# Design review: a three-helix minibinder against a putative quinol monooxygenase

A phenylalanine on a helix of the target offers an aromatic surface with a lysine close by in sequence, so a binder has to satisfy greasy and charged chemistry side by side. The target is a putative quinol monooxygenase from Kiloniellaceae.

Target sequence: MLWISAGIEVQDHAEIERARTELEKLVAATQHEPDCFKFEILQNIEKPQCFTLWECWADADALKAHFETTHTKAYLALGLTEVNYIERLESCAGGAMEQAA

That phenylalanine is F67, and the lysine is K64. Around them, the site takes in helix residues L63, E68, K73, L76 and A77, and strand residues I8, E55, T81, V83, I86 and R88. Structures and binding effects alike are computed here, not measured.

Starting binder: LKKLTIAQKAYFQQTYDEQKDSIIDSLKFVLERGNDSDSALRSTVAFYIYYYFYDILDFDPEQQEEVYEFLEEKAAELIKYVKEEFKKENN

Predicted structure:
Amino acid sequence: MLWISAGIEVQDHAEIERARTELEKLVAATQHEPDCFKFEILQNIEKPQCFTLWECWADADALKAHFETTHTKAYLALGLTEVNYIERLESCAGGAMEQAA
Amino acid sequence: LKKLTIAQKAYFQQTYDEQKDSIIDSLKFVLERGNDSDSALRSTVAFYIYYYFYDILDFDPEQQEEVYEFLEEKAAELIKYVKEEFKKENN
Repeated sequence: MLWISAGIEVQDHAEIERARTELEKLVAATQHEPDCFKFEILQNIEKPQCFTLWECWADADALKAHFETTHTKAYLALGLTEVNYIERLESCAGGAMEQAA
Repeated sequence: LKKLTIAQKAYFQQTYDEQKDSIIDSLKFVLERGNDSDSALRSTVAFYIYYYFYDILDFDPEQQEEVYEFLEEKAAELIKYVKEEFKKENN
């Protein structure tokens, strides 16, 4: 399983509410992708122009398929947000448990 | 400045070759919707770069400059190519 934490930032503060609405559409559409296990949007309380995407995919091929969907391409074509960071993550429970015990 | 290893160069070249057509299709999608702004086109390429080349952040900081130069050059080439192809198709 591939976990993703991504920070994105709305460039034009006048478009923050539009970006939130478009991201909600993206989240709703992404739920229908067969190999998407989690795709959530979280808005930063202190910096409302900043959003965190919290994602879980079956594998890297599932993530590639996500970028090929019309709903993903449509969001990116709006040019509303830029990427601040992306983190590819794995669960600590499987690896850390054996070492920490 | 520190050079990329042979394995690192192969990784970036292979990843680019595997993603190139998808990036081109996404850039065409942006242009077909009437948006030819550098912001939208660069944002599209940047999302692909960060999602597929994100391992570049684990590189030695001195190596990151050579990686960013490679990716920036490829992005500029793709944007130029797609803009030229779009003009031909809509001429």

This is a 91-residue minibinder. Its helices 1 and 2 make most of the contacts, a loop between them adds N35, and helix 3 reaches R88 through Y54 and D55. Each design below is compared with the template, the best design so far.

## 1. K3R/I56K

K3 is in a loop and I56 is on helix 3. Neither has a steady contact with the target in the template. With K3R/I56K, the binder is expected to bind less tightly, and the template stays. The model no longer places this binder reliably, so there are no new contacts to read, and the old ones don't explain the loss.

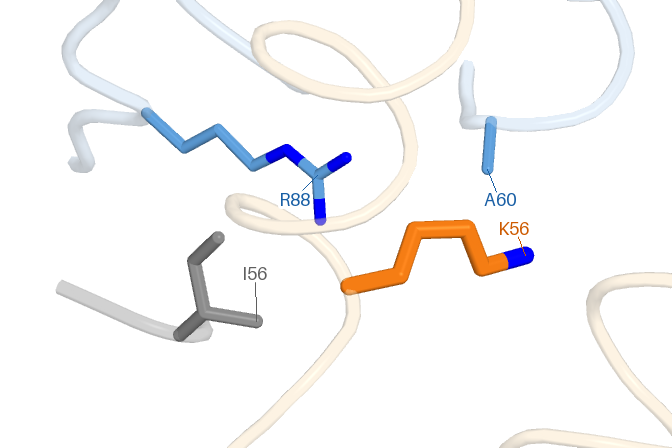
The I56K mutation laid onto the earlier design's pose, near target residues A60 and R88, with the old side chain gray, the new one orange and the target blue. These views use one predicted model apiece and draw its polar contacts as dashes; only those that persist from model to model count as bonds in the text.

## 2. N35I/F47L

The side chain of N35, in the loop, hydrogen-bonds to the backbone of the target's A77. F47, on helix 2, packs against I8, L76 and V83. So here's the deal with the N35I/F47L variant: it is predicted to bind the target worse, and the template is kept. No dependable pose remains. Isoleucine cannot make N35's side-chain hydrogen bond, which may contribute, but the two mutations cannot be separated.

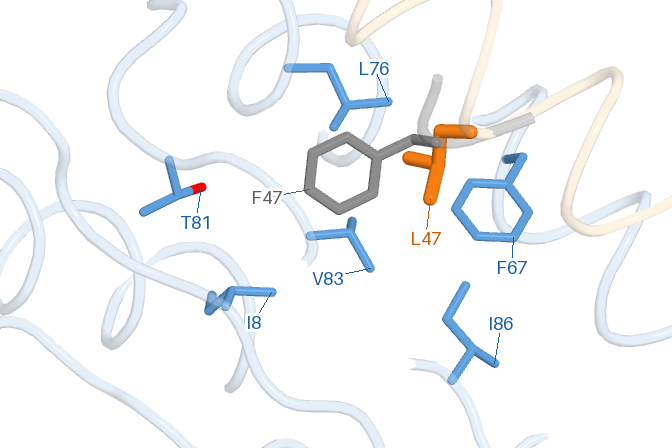
The F47L mutation beside target residues I8, L76 and V83.

## 3. Q19S/Y52A

Q19, on helix 1, only brushes K64. Y52, on helix 2, packs on K64 and F67 and hydrogen-bonds to the backbone of K64. Q19S/Y52A yields a binder that, compared with the template, is predicted to grip the target less firmly, so it is not carried forward. Its position on the target becomes uncertain. Alanine has no aromatic ring to offer F67, a plausible part of the loss.

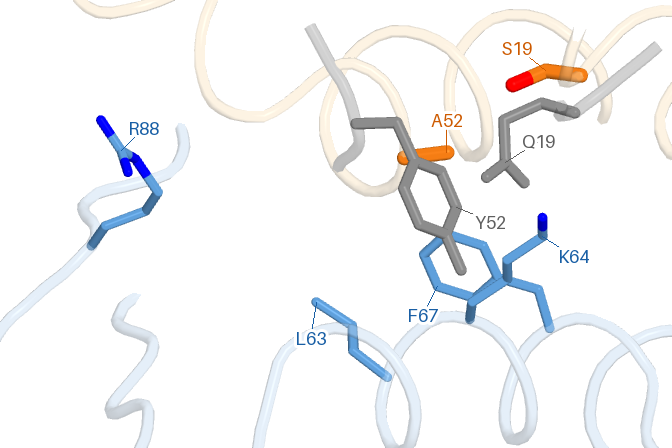
The Y52A and Q19S mutations near target residues L63, K64 and F67.

## 4. S22N/Y52R

S22, on helix 1, hydrogen-bonds to E68, and Y52 is the same K64 and F67 contact as before. With S22N/Y52R, the binder is expected to bind less tightly, and the template is unchanged. Again the contacts cannot be read with confidence. A likely reason is that arginine puts a charged chain where an aromatic one had faced F67, though S22N may matter too.

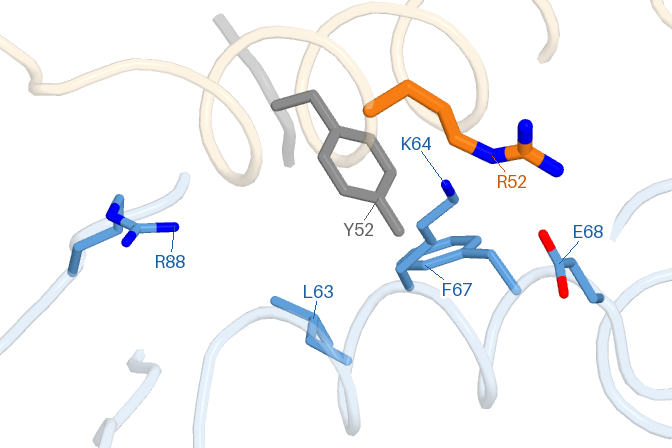
The Y52R mutation near target residues K64, F67 and E68.

## 5. V30N/S43A

V30, on helix 1, packs on A77. S43, on helix 2, uses its side chain to hydrogen-bond to the backbone of T81. So here's the deal with the V30N/S43A variant: it is predicted to bind the target worse, and the template holds. The modelled interface loses its definition. Alanine lacks the hydroxyl that S43 uses, which may explain some of this.

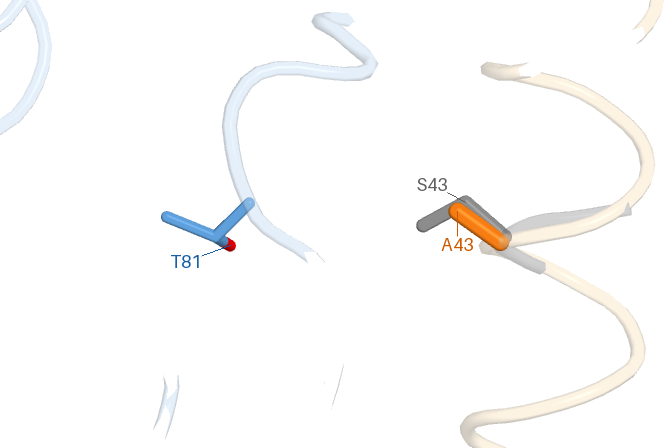
The S43A mutation beside target residue T81.

## 6. S43Q/Y52I

This design changes the same S43 hydrogen bond to T81 and the same Y52 contacts with K64 and F67. S43Q/Y52I yields a binder that is predicted to grip the target less firmly than the template does, so the template remains. No trustworthy set of new contacts emerges. Isoleucine is greasy but not aromatic, so it may be a poor stand-in for tyrosine beside F67; the share due to S43Q is unknown.

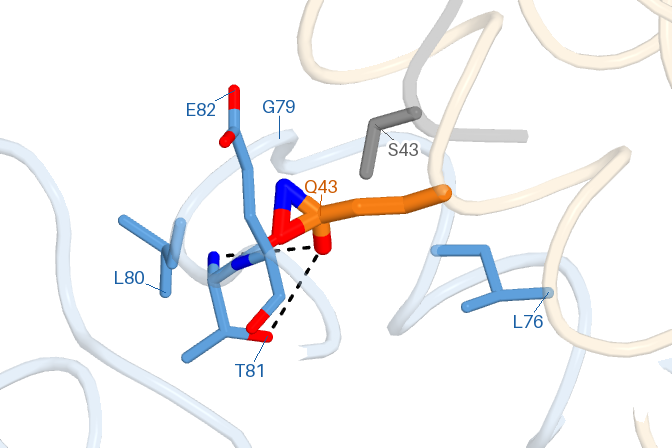
The S43Q mutation near target residues G79, T81 and E82.

## 7. V30A/Y50A

V30 packs on A77, and Y50, on helix 2, packs on V83 and I86. With V30A/Y50A, the binder is expected to bind more tightly, and this design becomes the template. A30 still packs on A77, while A50 keeps I86 but gives up V83. The gain therefore doesn't come from added contacts at these positions. Perhaps the smaller side chains relieve crowding, but the pair was not split.

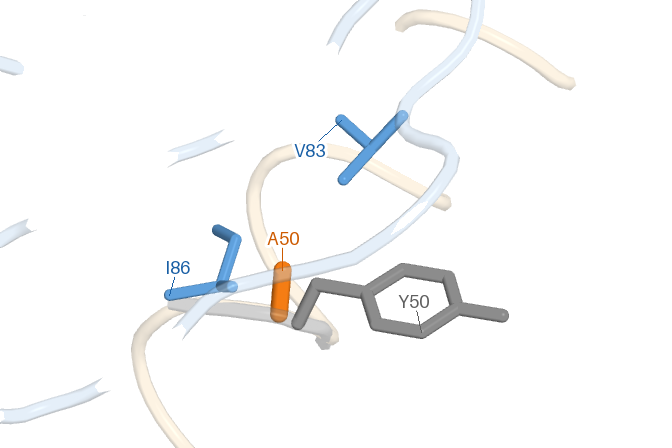
The Y50A mutation beside target residues V83 and I86.

## 8. A30Y/T44L

In the new template, A30 packs on A77, and the side chain of T44, on helix 2, hydrogen-bonds to the backbone of L76. So here's the deal with the A30Y/T44L variant: it is predicted to bind the target far worse, and the template stands. The binder's placement is no longer dependable. Leucine cannot replace threonine's hydrogen bond, and that may be one cause; the bulk of Y30 may be another.

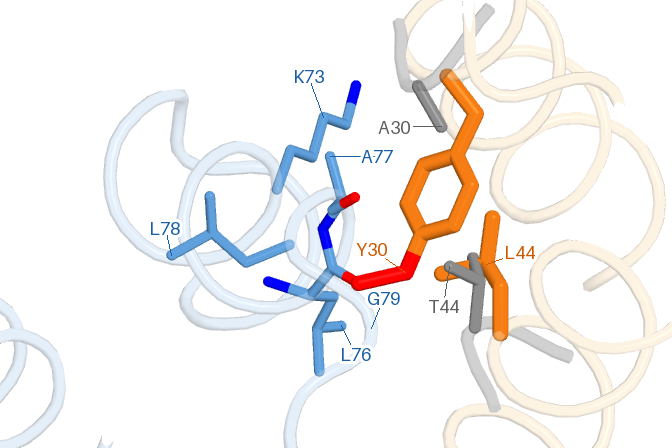
The A30Y and T44L mutations near target residues K73, L76 and A77.

## 9. S43W/Y54F

S43 now makes only light contact with T81 and E82. Y54, on helix 3, packs on R88 and hydrogen-bonds to it through its own backbone. S43W/Y54F yields a binder that is predicted to grip the target less firmly than the template, which is retained. The new contacts are unclear. Tryptophan is far larger than serine, so crowding at position 43 is a reasonable suspicion, no more.

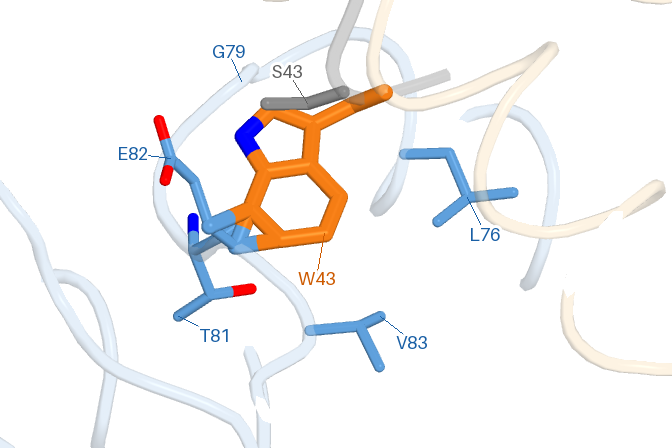
The S43W mutation near target residues T81, E82 and V83.

## 10. Q19N/Y52F

Q19 still brushes K64, and Y52 has no steady target contact in this template. With Q19N/Y52F, the binder is expected to bind much more tightly, and it becomes the template. N19 touches K64 as lightly as Q19 did, whereas F52 now packs on L63, K64 and F67. Removing the hydroxyl leaves a less polar ring, which plausibly suits L63 and F67 better.

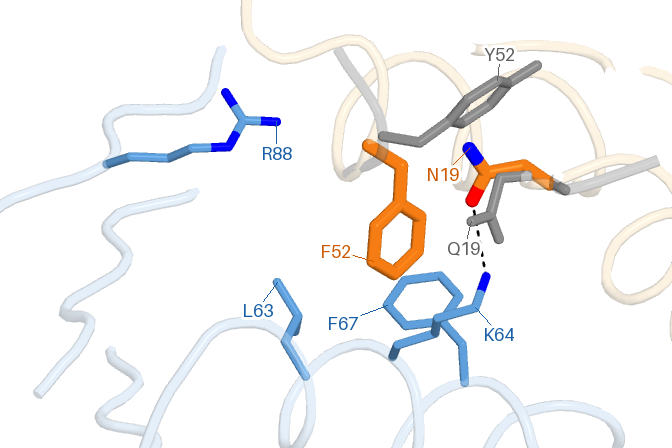
The Y52F and Q19N mutations near target residues L63, K64 and F67.

## 11. Y48F/F52E

Y48, on helix 2, packs on F67 and L76, and its side chain hydrogen-bonds to the backbone of F67. F52 packs on L63, K64 and F67. So here's the deal with the Y48F/F52E variant: it is predicted to bind the target far worse, and the template stays in place. The model gives no reliable contacts. Glutamate could attract K64, but its charge is a poor match for L63 and F67, a likely contributor.

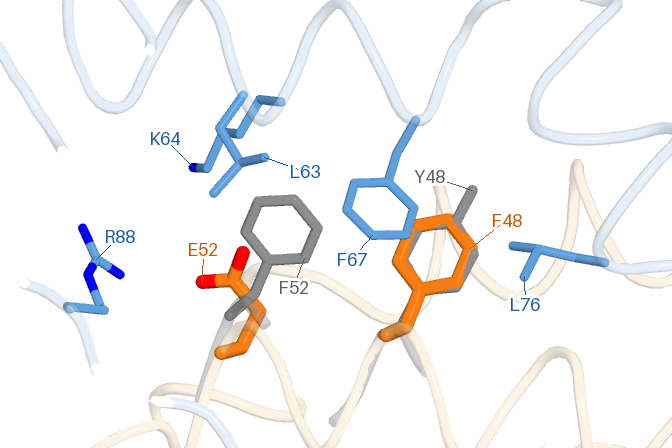
The F52E and Y48F mutations near target residues L63, K64, F67 and L76.

## 12. S26E/Y51H

S26, on helix 1, packs on K73. Y51, on helix 2, packs on I4, E55, L63, F67 and I86, hydrogen-bonds to E55, and makes a backbone hydrogen bond to R88. S26E/Y51H yields a binder that is predicted to grip the target far less firmly than the template, so it is set aside. Its pose cannot be trusted. Histidine is smaller and more polar than tyrosine, which may weaken this largely greasy contact.

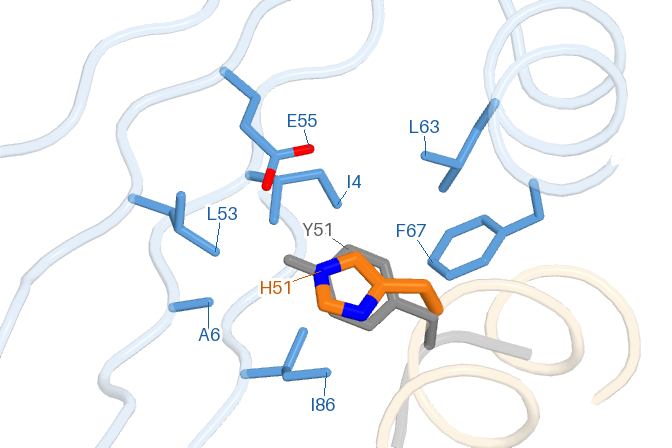
The Y51H mutation among target residues I4, E55, L63, F67 and I86.

## 13. D25Y/N35M

D25, on helix 1, grazes K73. N35 packs on A77 and hydrogen-bonds to its backbone. With D25Y/N35M, the binder is expected to bind much less tightly, and the template does not change. Y25 still grazes K73, and M35 packs on A77 and L78 but makes no hydrogen bond. Methionine's nonpolar side chain probably cannot make up for that lost bond, though D25Y may also do harm.

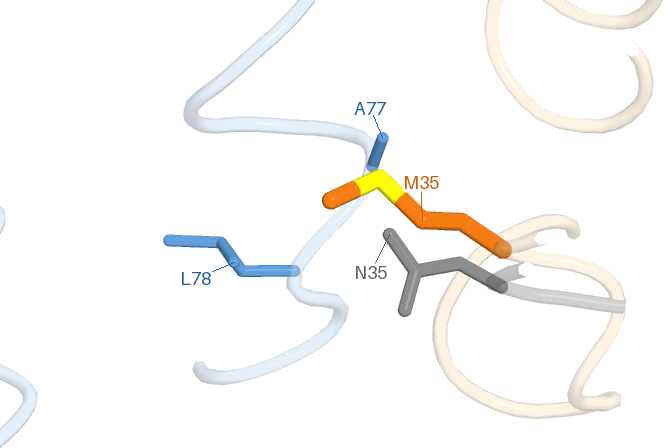
The N35M mutation beside target residues A77 and L78.

## 14. A30I/F52Y

A30 packs on A77, and F52 on L63, K64 and F67. So here's the deal with the A30I/F52Y variant: it is predicted to bind the target far worse, and the template survives. I30 keeps A77, but Y52 only skims K64, F67 and E68. Elsewhere, A50 packs on I86, while Y51 loses its packing on I4 and E55. The restored hydroxyl may fit poorly in greasy surroundings; the larger I30 could equally be involved.

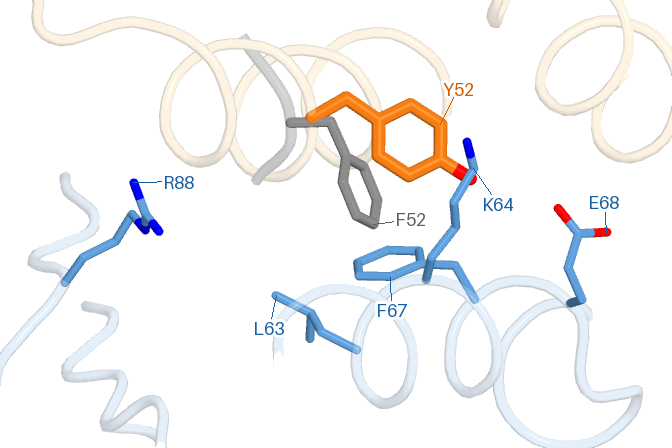
The F52Y mutation near target residues L63, K64, F67 and E68.

## 15. Y48L/Y54F

Y48 packs on F67 and L76 and hydrogen-bonds to the backbone of F67; Y54 packs on R88. Y48L/Y54F yields a binder that is predicted to grip the target far less firmly than the template, which is kept. L48 still packs on both its neighbors but loses the hydrogen bond. F54 packs on I86 and R88, and F52 lets go of L63. The missing polar group at position 48 is a likely part of the loss.

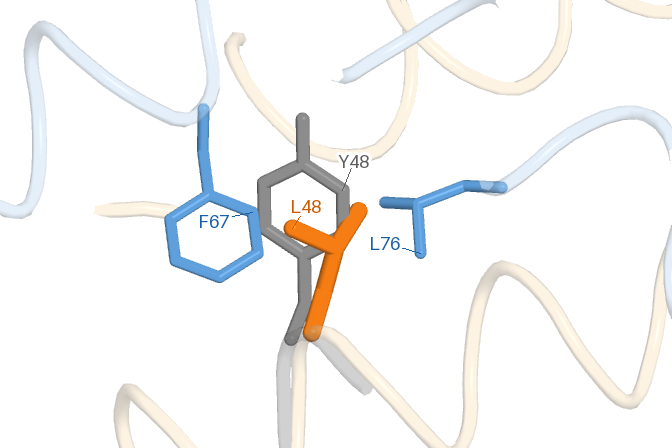
The Y48L mutation beside target residues F67 and L76.

## 16. T44D/F47Y

T44 hydrogen-bonds to the backbone of L76, and F47 packs on I8, L76, T81, E82 and V83. With T44D/F47Y, the binder is expected to bind less tightly, and the template remains. D44 packs on L76 without the hydrogen bond. Y47 keeps all of F47's packing and adds a hydrogen bond to T81, so the visible loss is at position 44, where a charge beside L76 may be unfavorable.

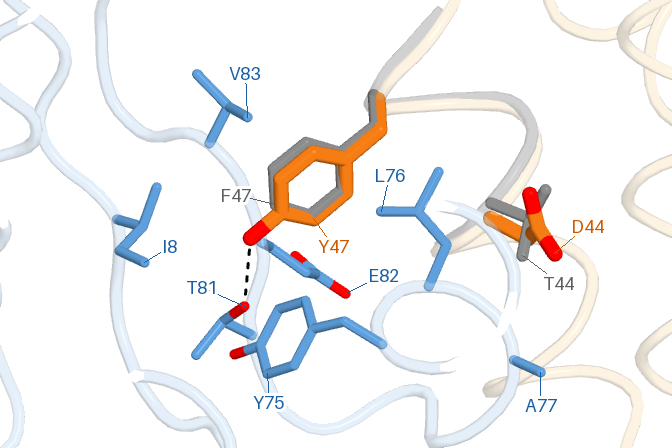
The F47Y and T44D mutations near target residues I8, L76, T81 and V83.

## 17. F12L/D25S

F12, on helix 1, has no steady target contact, and D25 grazes K73. So here's the deal with the F12L/D25S variant: it is predicted to bind the target far better, and it becomes the template. L12 still makes no steady contact, while S25 hydrogen-bonds to K73. That bond may help, but it hardly accounts for so large a gain, and F12L's share is unknown.

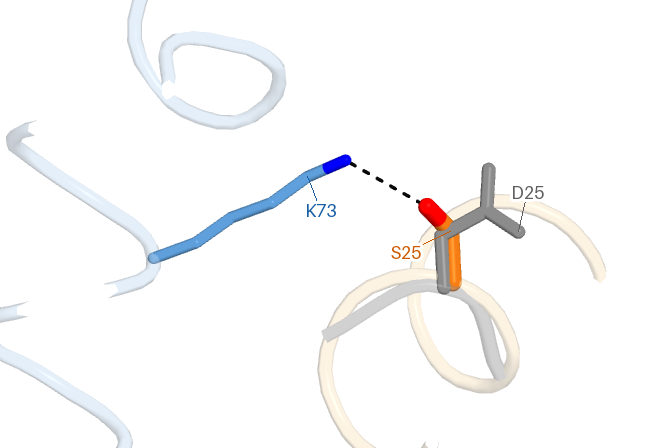
The D25S mutation beside target residue K73.

## The resulting design

The best design overall is this last one, predicted to bind far better than the starting binder. It carries F12L, Q19N, D25S, V30A, Y50A and Y52F.

Final binder: LKKLTIAQKAYLQQTYDENKDSIISSLKFALERGNDSDSALRSTVAFYIAYFFYDILDFDPEQQEEVYEFLEEKAAELIKYVKEEFKKENN

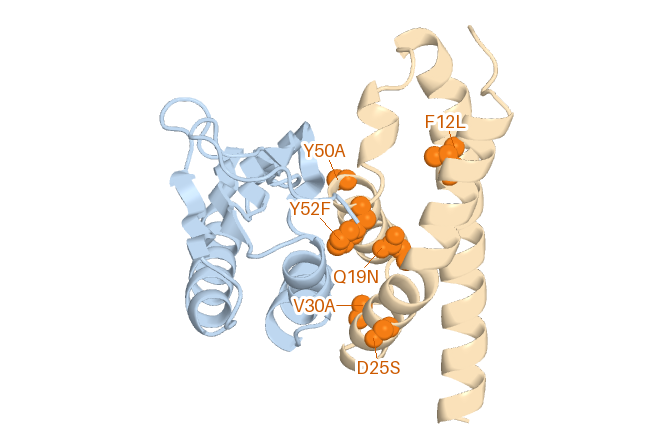
The whole final complex, with the target pale blue, the binder pale orange, and the side chains that differ from the start shown as orange spheres.

## What this target wants from a binder

The predictions favor an aromatic cluster on helix 2, facing L63, F67 and their neighbors. Position 52 favors phenylalanine: alanine, arginine, isoleucine and glutamate all accompany losses, as does a return to tyrosine. Y51 and Y48 are best left alone, since each combines packing with a hydrogen bond, and F47 suits the patch around I8, L76 and V83.

Small polar side chains appear to suit the edges. S43, T44 and N35 can reach the target's backbone at T81, L76 and A77, and every replacement tried there comes with a loss. S22 pairs with E68, and S25 with K73. Alanine is favored at positions 30 and 50, while bulk at 30 is best avoided. Y54 is worth keeping against R88.

Nearly all of this comes from paired mutations, so these are preferences rather than proven rules. Testing the pairs one mutation at a time, starting with F12L and D25S, would show which changes matter.